Reading a nanobody interface against a DUF5640 protein

Our target is a DUF5640 domain-containing protein from Bacilli, possibly just one domain of it.

Here is the target sequence: MSCFAFFTIFLLTACGASTQDNLQSQKWNVVATNGEAYTASFGQDTITFTFAGISMGFSYSIDGDVLTMERQDSDEGPISFNIEKNSDEYTFTAQTEDVKDQYGDLTLSEAK

And here is the starting nanobody: QVKLEESGGGSVQTGGSLRLTCAASGRIFRTYSMGWFRQAPGKEREFVSGIIVLGGGIGYADSVKGRFTISRDNAKNTVDLQMNSLKPEDTAIYYCAAFRVTRGGISLEGVAYWGQGTQVTVSS

Backbone model:
């Protein structure tokens, strides 16, 4: 996918959606390797996770293939995942063993 | 060795208050959701309140909302349940639990570790 704003011989063919744009476009079902399941909704700069009707916000940013997120009301530092897209799913792989122990690796599928 | 230790149970009159404390190992405290279930005489064990490991979100059973407050202390690896405006129907054995939230929500099936339980009795 490519973006050709001013660069292209043709008028803009396809400006590919960024990973962040794709994540923001819908709600996601999340299954973690630690056995937990919830939903996620990506806003402009906040992810909302919903567990059994309980919602939480994280601030987040995406730089390349790395998601970094941070709890707004915690002294815990930011946590990071490597992002992979496979067909219509995303996999967030924990960057450290501590993050993996606490949160697992995540698989995101479309919730509609 | 992995264990959960409750304290703070006892007897109070209707309208009284009690504070329960659960201490867990650091590994359990960081990797599981932590909370409280209770079992009244003749009833099944039910969820009371919990703090979700991802993001620290707090949940309450409808029957205790506004009266109970759950909190955690990361330095001490403890989870406390402040119980105010107690009613006779709150009488139960209260269990600390380390649990996972699954597609079925919060249930007994998701509990990995239980405390031994502490009795709470609320008299008229």
């Amino acid at each position: 996918m490519s973006c050709f704003a001013f660069f292209t011989i043709f008028l803009l063919t396809a400006c590919g959606a960024s990973t962040q744009d794709n994540l923001q476009s819908q709600k996601w079902n999340v299954v973690a390797t630690n056995g937990e399941a919830y939903t996620a909704s990506f806003g402009q700069d906040t992810i909302t996770f919903t567990f059994a009707g309980i919602s939480m916000g994280f601030s987040y940013s995406i730089d390349g293939d790395v998601l970094t997120m941070e709890r707004q009301d915690s002294d815990e530092g930011p946590i990071s995942f490597n992002i992979e897209k496979n067909s219509d799913e995303y996999t967030f792989t924990a960057q450290t063993e501590d993050v993996k122990d606490q949160y697992g690796d995540l698989t995101l599928s479309e919730a509609k | 060795q992995v264990k959960l230790e409750e304290s703070g149970g006892g007897s109070v009159q209707t309208g009284g208050s009690l504070r329960l404390t659960c201490a867990a190992s650091g590994r359990i405290f960081r990797t599981y959701s932590m909370g409280w279930f209770r079992q009244a005489p003749g009833k099944e064990r039910e969820f009371v309140s919990g703090i979700i490991v991802l993001g620290g979100g707090i949940g309450y059973a409808d029957s205790v909302k506004g009266r109970f407050t759950i909190s955690r202390d990361n330095a001490k690896n403890t989870v406390d349940l402040q119980m105010n405006s107690l009613k006779p129907e709150d009488t139960a054995i209260y269990y600390c639990a380390a649990f996972r939230v699954t597609r079925g929500g919060i249930s007994l099936e998701g509990v990995a570790y239980w405390g031994q339980g502490t009795q709470v009795t609320v008299s008229s």

The site spans target strands carrying E36, Y38, F49, F51, I54 and F58, loop residues N34, A52 and R71, and a helical stretch from D98 to Y103. Numbering runs sequentially along each chain, with no antibody scheme. Every structure and binding outcome here is a computational estimate, and none has been measured. Each trial changes the nanobody and is compared with the parent, the best design so far.

Trial 1 is G56A/G59D, at CDR2 glycines that graze the target, the first at M56 and R71, the second at I54. It ranks far lower, with no reliable pose. The loop may need glycine's small size or flexibility at one or both positions.

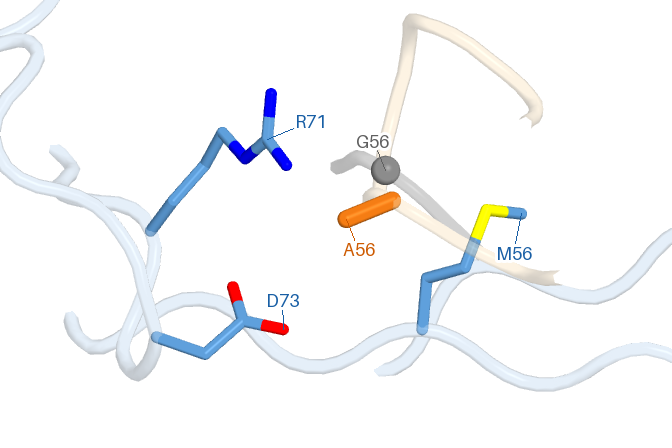
G56A beside target M56, R71 and D73, with the old side chain in gray, the new in orange and the target in blue. Dashes in these pictures mark polar contacts in a single prediction; the discussion ignores those that don't recur across predictions.

Trial 2 makes I52F/R100E. In CDR2, I52 packs against target F51 and I54. In CDR3, R100 lies against target N34 and E36 and hydrogen-bonds to the N34 backbone. The pair ranks far lower, and its placement is uncertain. Glutamate could repel E36, or the ring could crowd its neighbours.

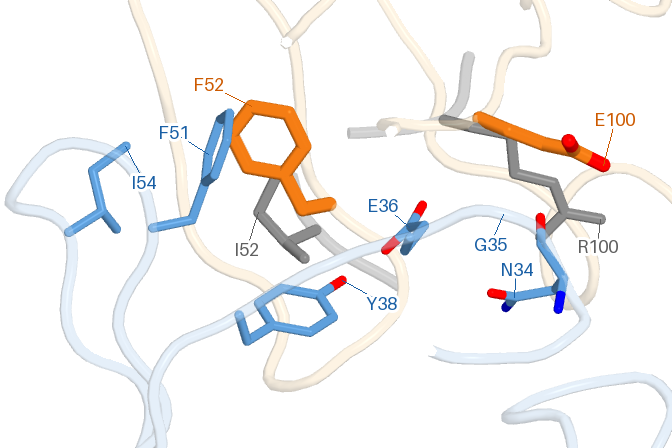
I52F/R100E with target N34, E36, F51 and I54.

In trial 3 we have V53N/I106L. V53, in CDR2, brushes target E36, Q102 and Y103, while I106, in CDR3, rests on target A52. This ranks far higher and becomes the parent. N53 hydrogen-bonds to the target's Q102 backbone, and L106 moves onto target F51. The binder's V101 gains packing on target E36 and Y38, although R100 loses its hydrogen bond. An amide plausibly suits this polar edge better than valine, but the changes share the credit.

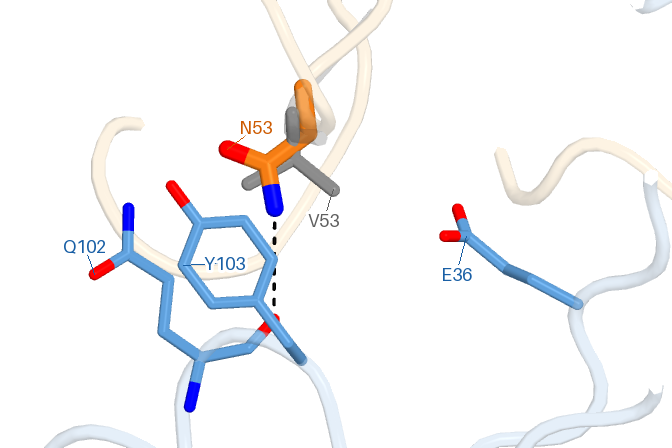
V53N with target E36, Q102 and Y103.

Trial 4 is T31N/V101D. T31, in CDR1, skims target D101 and Q102. The binder's V101 makes backbone hydrogen bonds with target E36 and A37 and packs against E36, Y38 and F51. The variant ranks far lower and finds no convincing pose. Putting a carboxylate between an acid and aromatic rings is a likely cost.

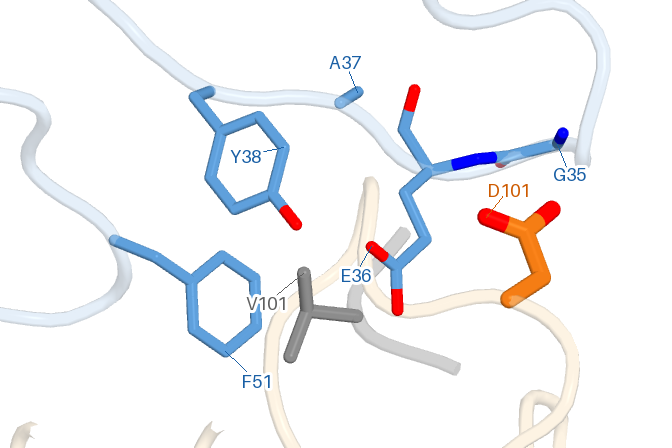
V101D laid onto the parent's pose, with target E36, A37, Y38 and F51.

Trial 5 takes us back to CDR2 with I52Y/G55R. I52 currently leans on target I54 and M56, and G55 just reaches target M56, F58 and R71. Ranking far lower, the design cannot be placed with confidence. Both changes add bulk, and arginine may also repel R71.

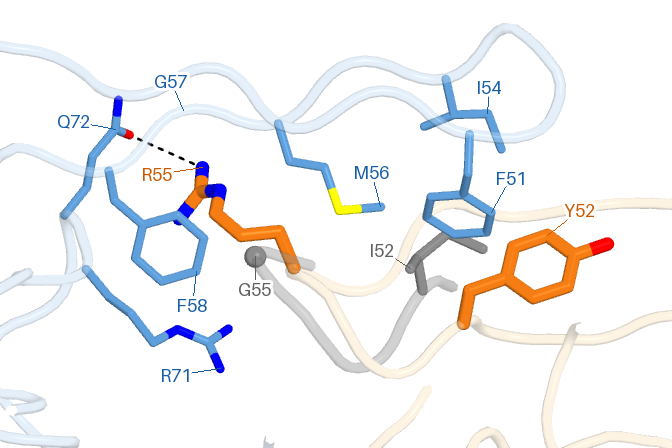
I52Y/G55R with target F51, I54, M56, F58 and R71.

For trial 6, consider L54M/L106I. The binder's L54 nestles among target Y38, F49, F58 and Y103, and L106 sits on target F51. The design ranks about level, so the parent stays. M54 keeps the aromatic contacts and adds F51, I106 returns to target A52, and V101 loses its packing on E36 and Y38. Flexible, nonpolar methionine seems a reasonable substitute for leucine.

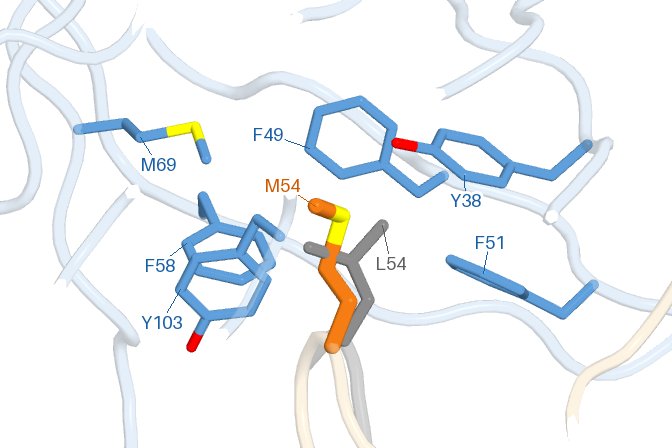
L54M with target Y38, F49, F51, F58 and Y103.

Trial 7 combines T31S/G105L. T31 lightly touches target D101 and Q102, as CDR3's G105 does target F51. Together they rank far lower. S31 keeps the light contacts, but L105 finds no steady partner. The N53 backbone gains a hydrogen bond to target R71, while V101 slips off the side of E36 and Y38. Perhaps leucine distorts a turn that relies on glycine.

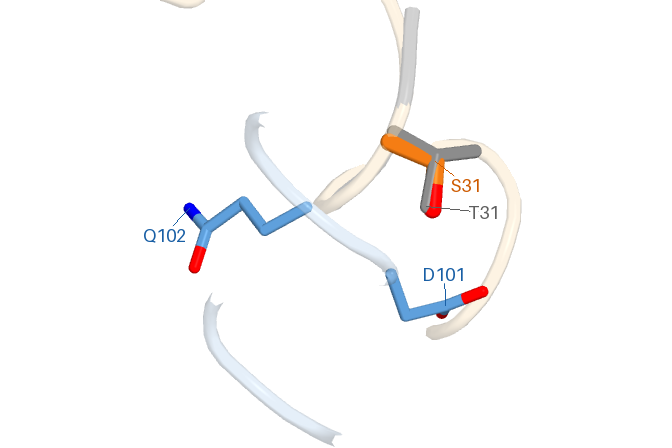
T31S with target D101 and Q102.

Trial 8 is I58T, at a CDR2 residue that only grazes target I54. It ranks far lower. Threonine makes the same slight contact, while I52 gains packing on target F51 and V101 loses packing on target E36. These small shifts do not explain so large a drop.

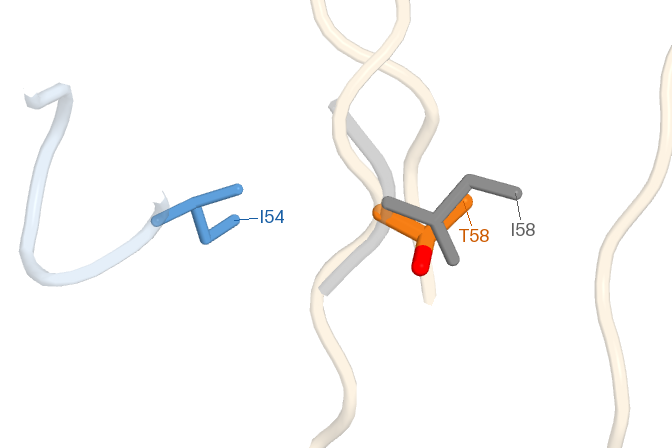
I58T with target I54.

Next comes trial 9, L54Y/G105P. L54 sits in the target's aromatic cluster, and G105 is at the edge of target F51. This variant ranks far lower, without a dependable pose. Tyrosine may be too large for the cluster, or proline too restrictive for CDR3.

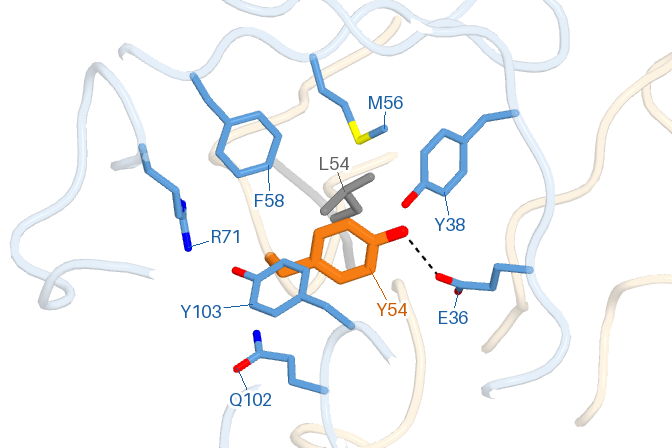
L54Y with target Y38, F58, Q102 and Y103.

Trial 10 is S33N in CDR1, where serine scarcely reaches target E36. The design ranks higher and is our new parent. N33 hydrogen-bonds to E36, probably because the longer amide spans the gap. I52 and L54 gain packing on target F51, and R100 regains its bond to target N34, while V101 and L106 lose some packing. This time we can credit a single change.

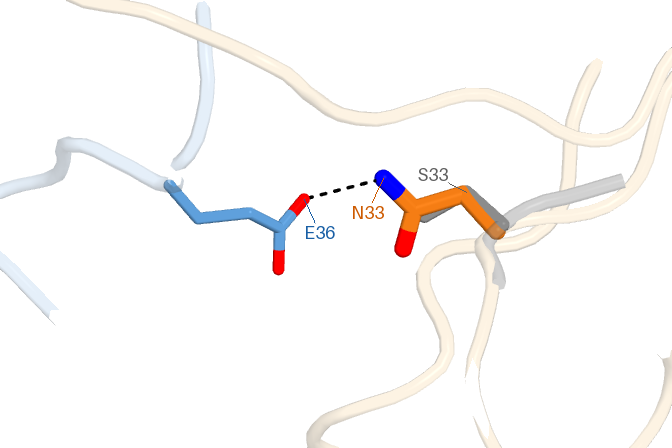
S33N with target E36.

Trial 11 brings N53R/V101I. N53 now only brushes target Q102 and Y103, while V101 bonds through its backbone to target E36 and A37 and packs on F51. The result ranks far lower, and its pose is unresolved. Either larger side chain might push the loops away from the target.

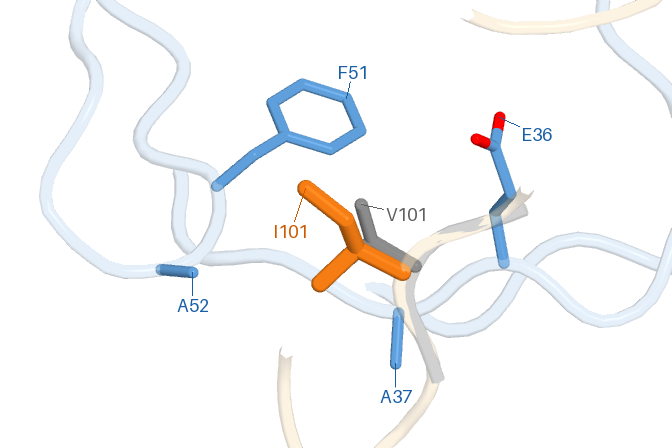
V101I with target E36, A37, F51 and A52.

Trial 12 repeats I58T on the parent carrying N33, with I58 still grazing target I54. It ranks about the same and is not kept. The faint contact persists with threonine. Compare trial 8: the effect apparently depends on the background, or reflects variability in the prediction.

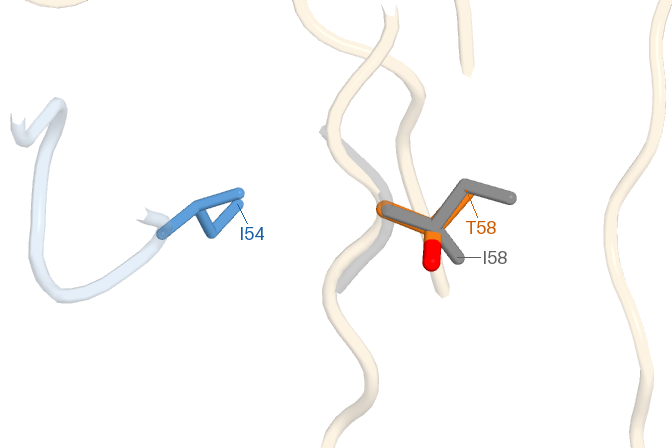
I58T with target I54.

Trial 13 makes L106I/S107T in CDR3. L106 now hardly touches target A52, and S107 has no steady target contact. The pair ranks higher and is carried forward. I106 packs against A52, while T107 still has no regular partner. Isoleucine may fit this edge better, though the same change brought no gain alongside L54M, and threonine could help by shaping the loop.

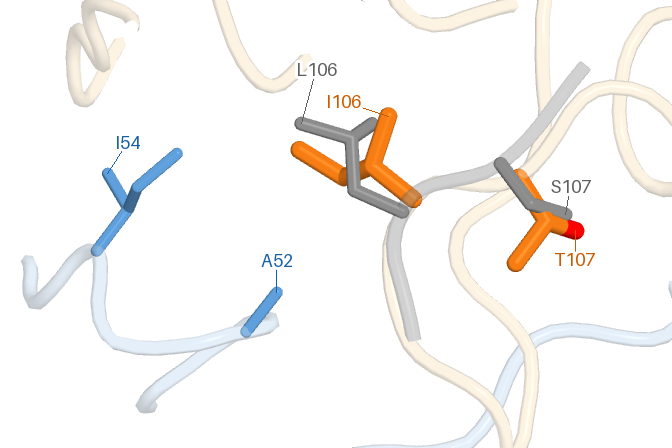
L106I/S107T with target A52 and I54.

Trial 14 is I52L, where isoleucine packs against target F51 and I54. It ranks far lower. Leucine meets the same residues, and N53 even recovers its bond to the target's Q102 backbone, so the contacts leave the result unexplained. Isoleucine's branching close to the backbone may matter for fit.

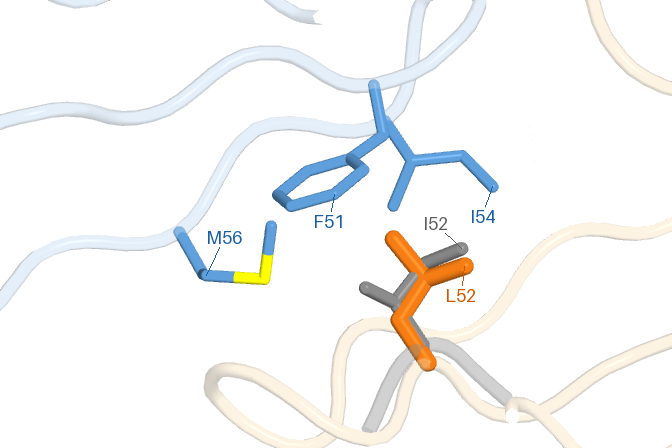
I52L with target F51, I54 and M56.

In trial 15, the changes are L54R/R100G. L54 contacts target Y38, F49, F51, F58 and Y103, and R100 engages target N34 and E36. The design ranks far lower, with no trustworthy pose. Burying a charge among the rings and removing arginine's contacts could each be costly.

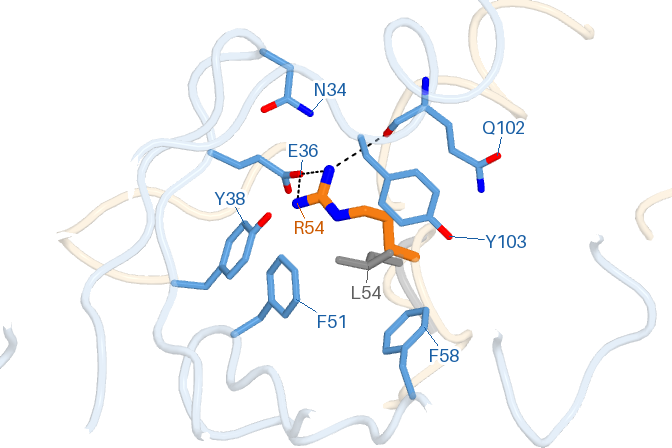
L54R with target Y38, F51, F58 and Y103.

Trial 16 pairs G55D/R100K. The G55 backbone hydrogen-bonds to target R71, as the R100 side chain does to the target's N34 backbone. This combination ranks far lower. D55 lies against target M56 and F58 without the R71 bond, and the binder's R30 loses a salt bridge to target D98. K100 preserves the N34 bond and E36 packing, so aspartate against a nonpolar surface is the likelier cause.

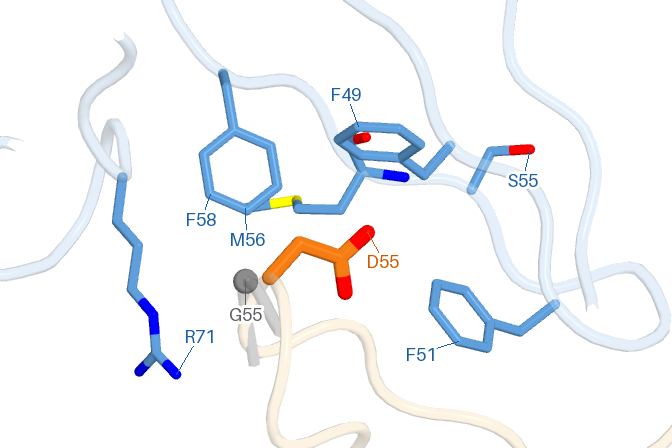
G55D with target M56, F58 and R71.

Trial 17 is G55L/G59A. G55 has its backbone bond to target R71, and G59 skims target I54. The variant ranks far lower, and no clear pose emerges. With arginine, aspartate and leucine all faring poorly at binder position 55, glycine's size or flexibility may matter there, though each came with another change.

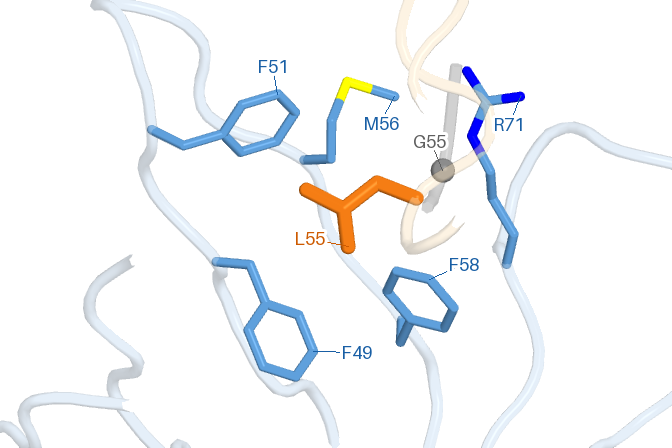
G55L with target F51, M56, F58 and R71.

The best design overall comes from trial 13. It carries S33N/V53N/S107T, with position 106 back at isoleucine, and ranks far higher than the start, with a confidently predicted interface.

Here is its sequence: QVKLEESGGGSVQTGGSLRLTCAASGRIFRTYNMGWFRQAPGKEREFVSGIINLGGGIGYADSVKGRFTISRDNAKNTVDLQMNSLKPEDTAIYYCAAFRVTRGGITLEGVAYWGQGTQVTVSS

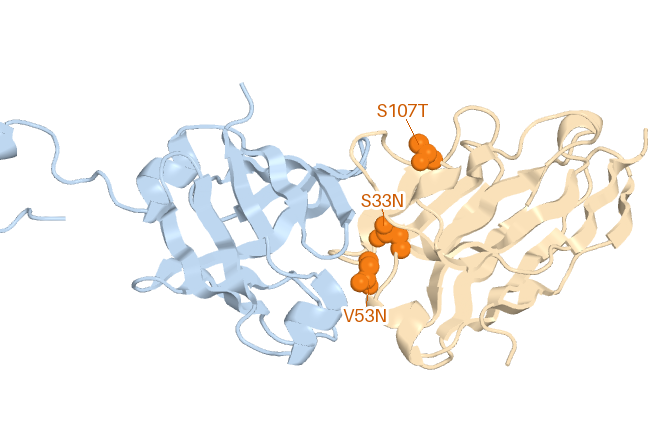
The final complex, with the target pale blue, the binder pale orange and side chains that differ from the start as orange spheres.

So what does this target want? The predictions favor a nonpolar centre: leucine, or perhaps methionine, at binder position 54 among the target's aromatic rings, isoleucine specifically at 52 against target F51 and I54, and isoleucine at 106 on target A52. Valine at 101 covers target F51 while its backbone bonds to E36 and A37.

Around that centre they favor polar partners: asparagine at 33 for target E36, arginine at 100 for target N34 and E36, and arginine at 30 for target D98. Asparagine at 53 belongs to the largest gain, although its hydrogen bond comes and goes.

They disfavor extra bulk or charge at 52, 54 and 101, and replacing the glycines at 55, 56, 59 and 105. Most of those warnings rest on paired changes, so treat them as leads about individual positions.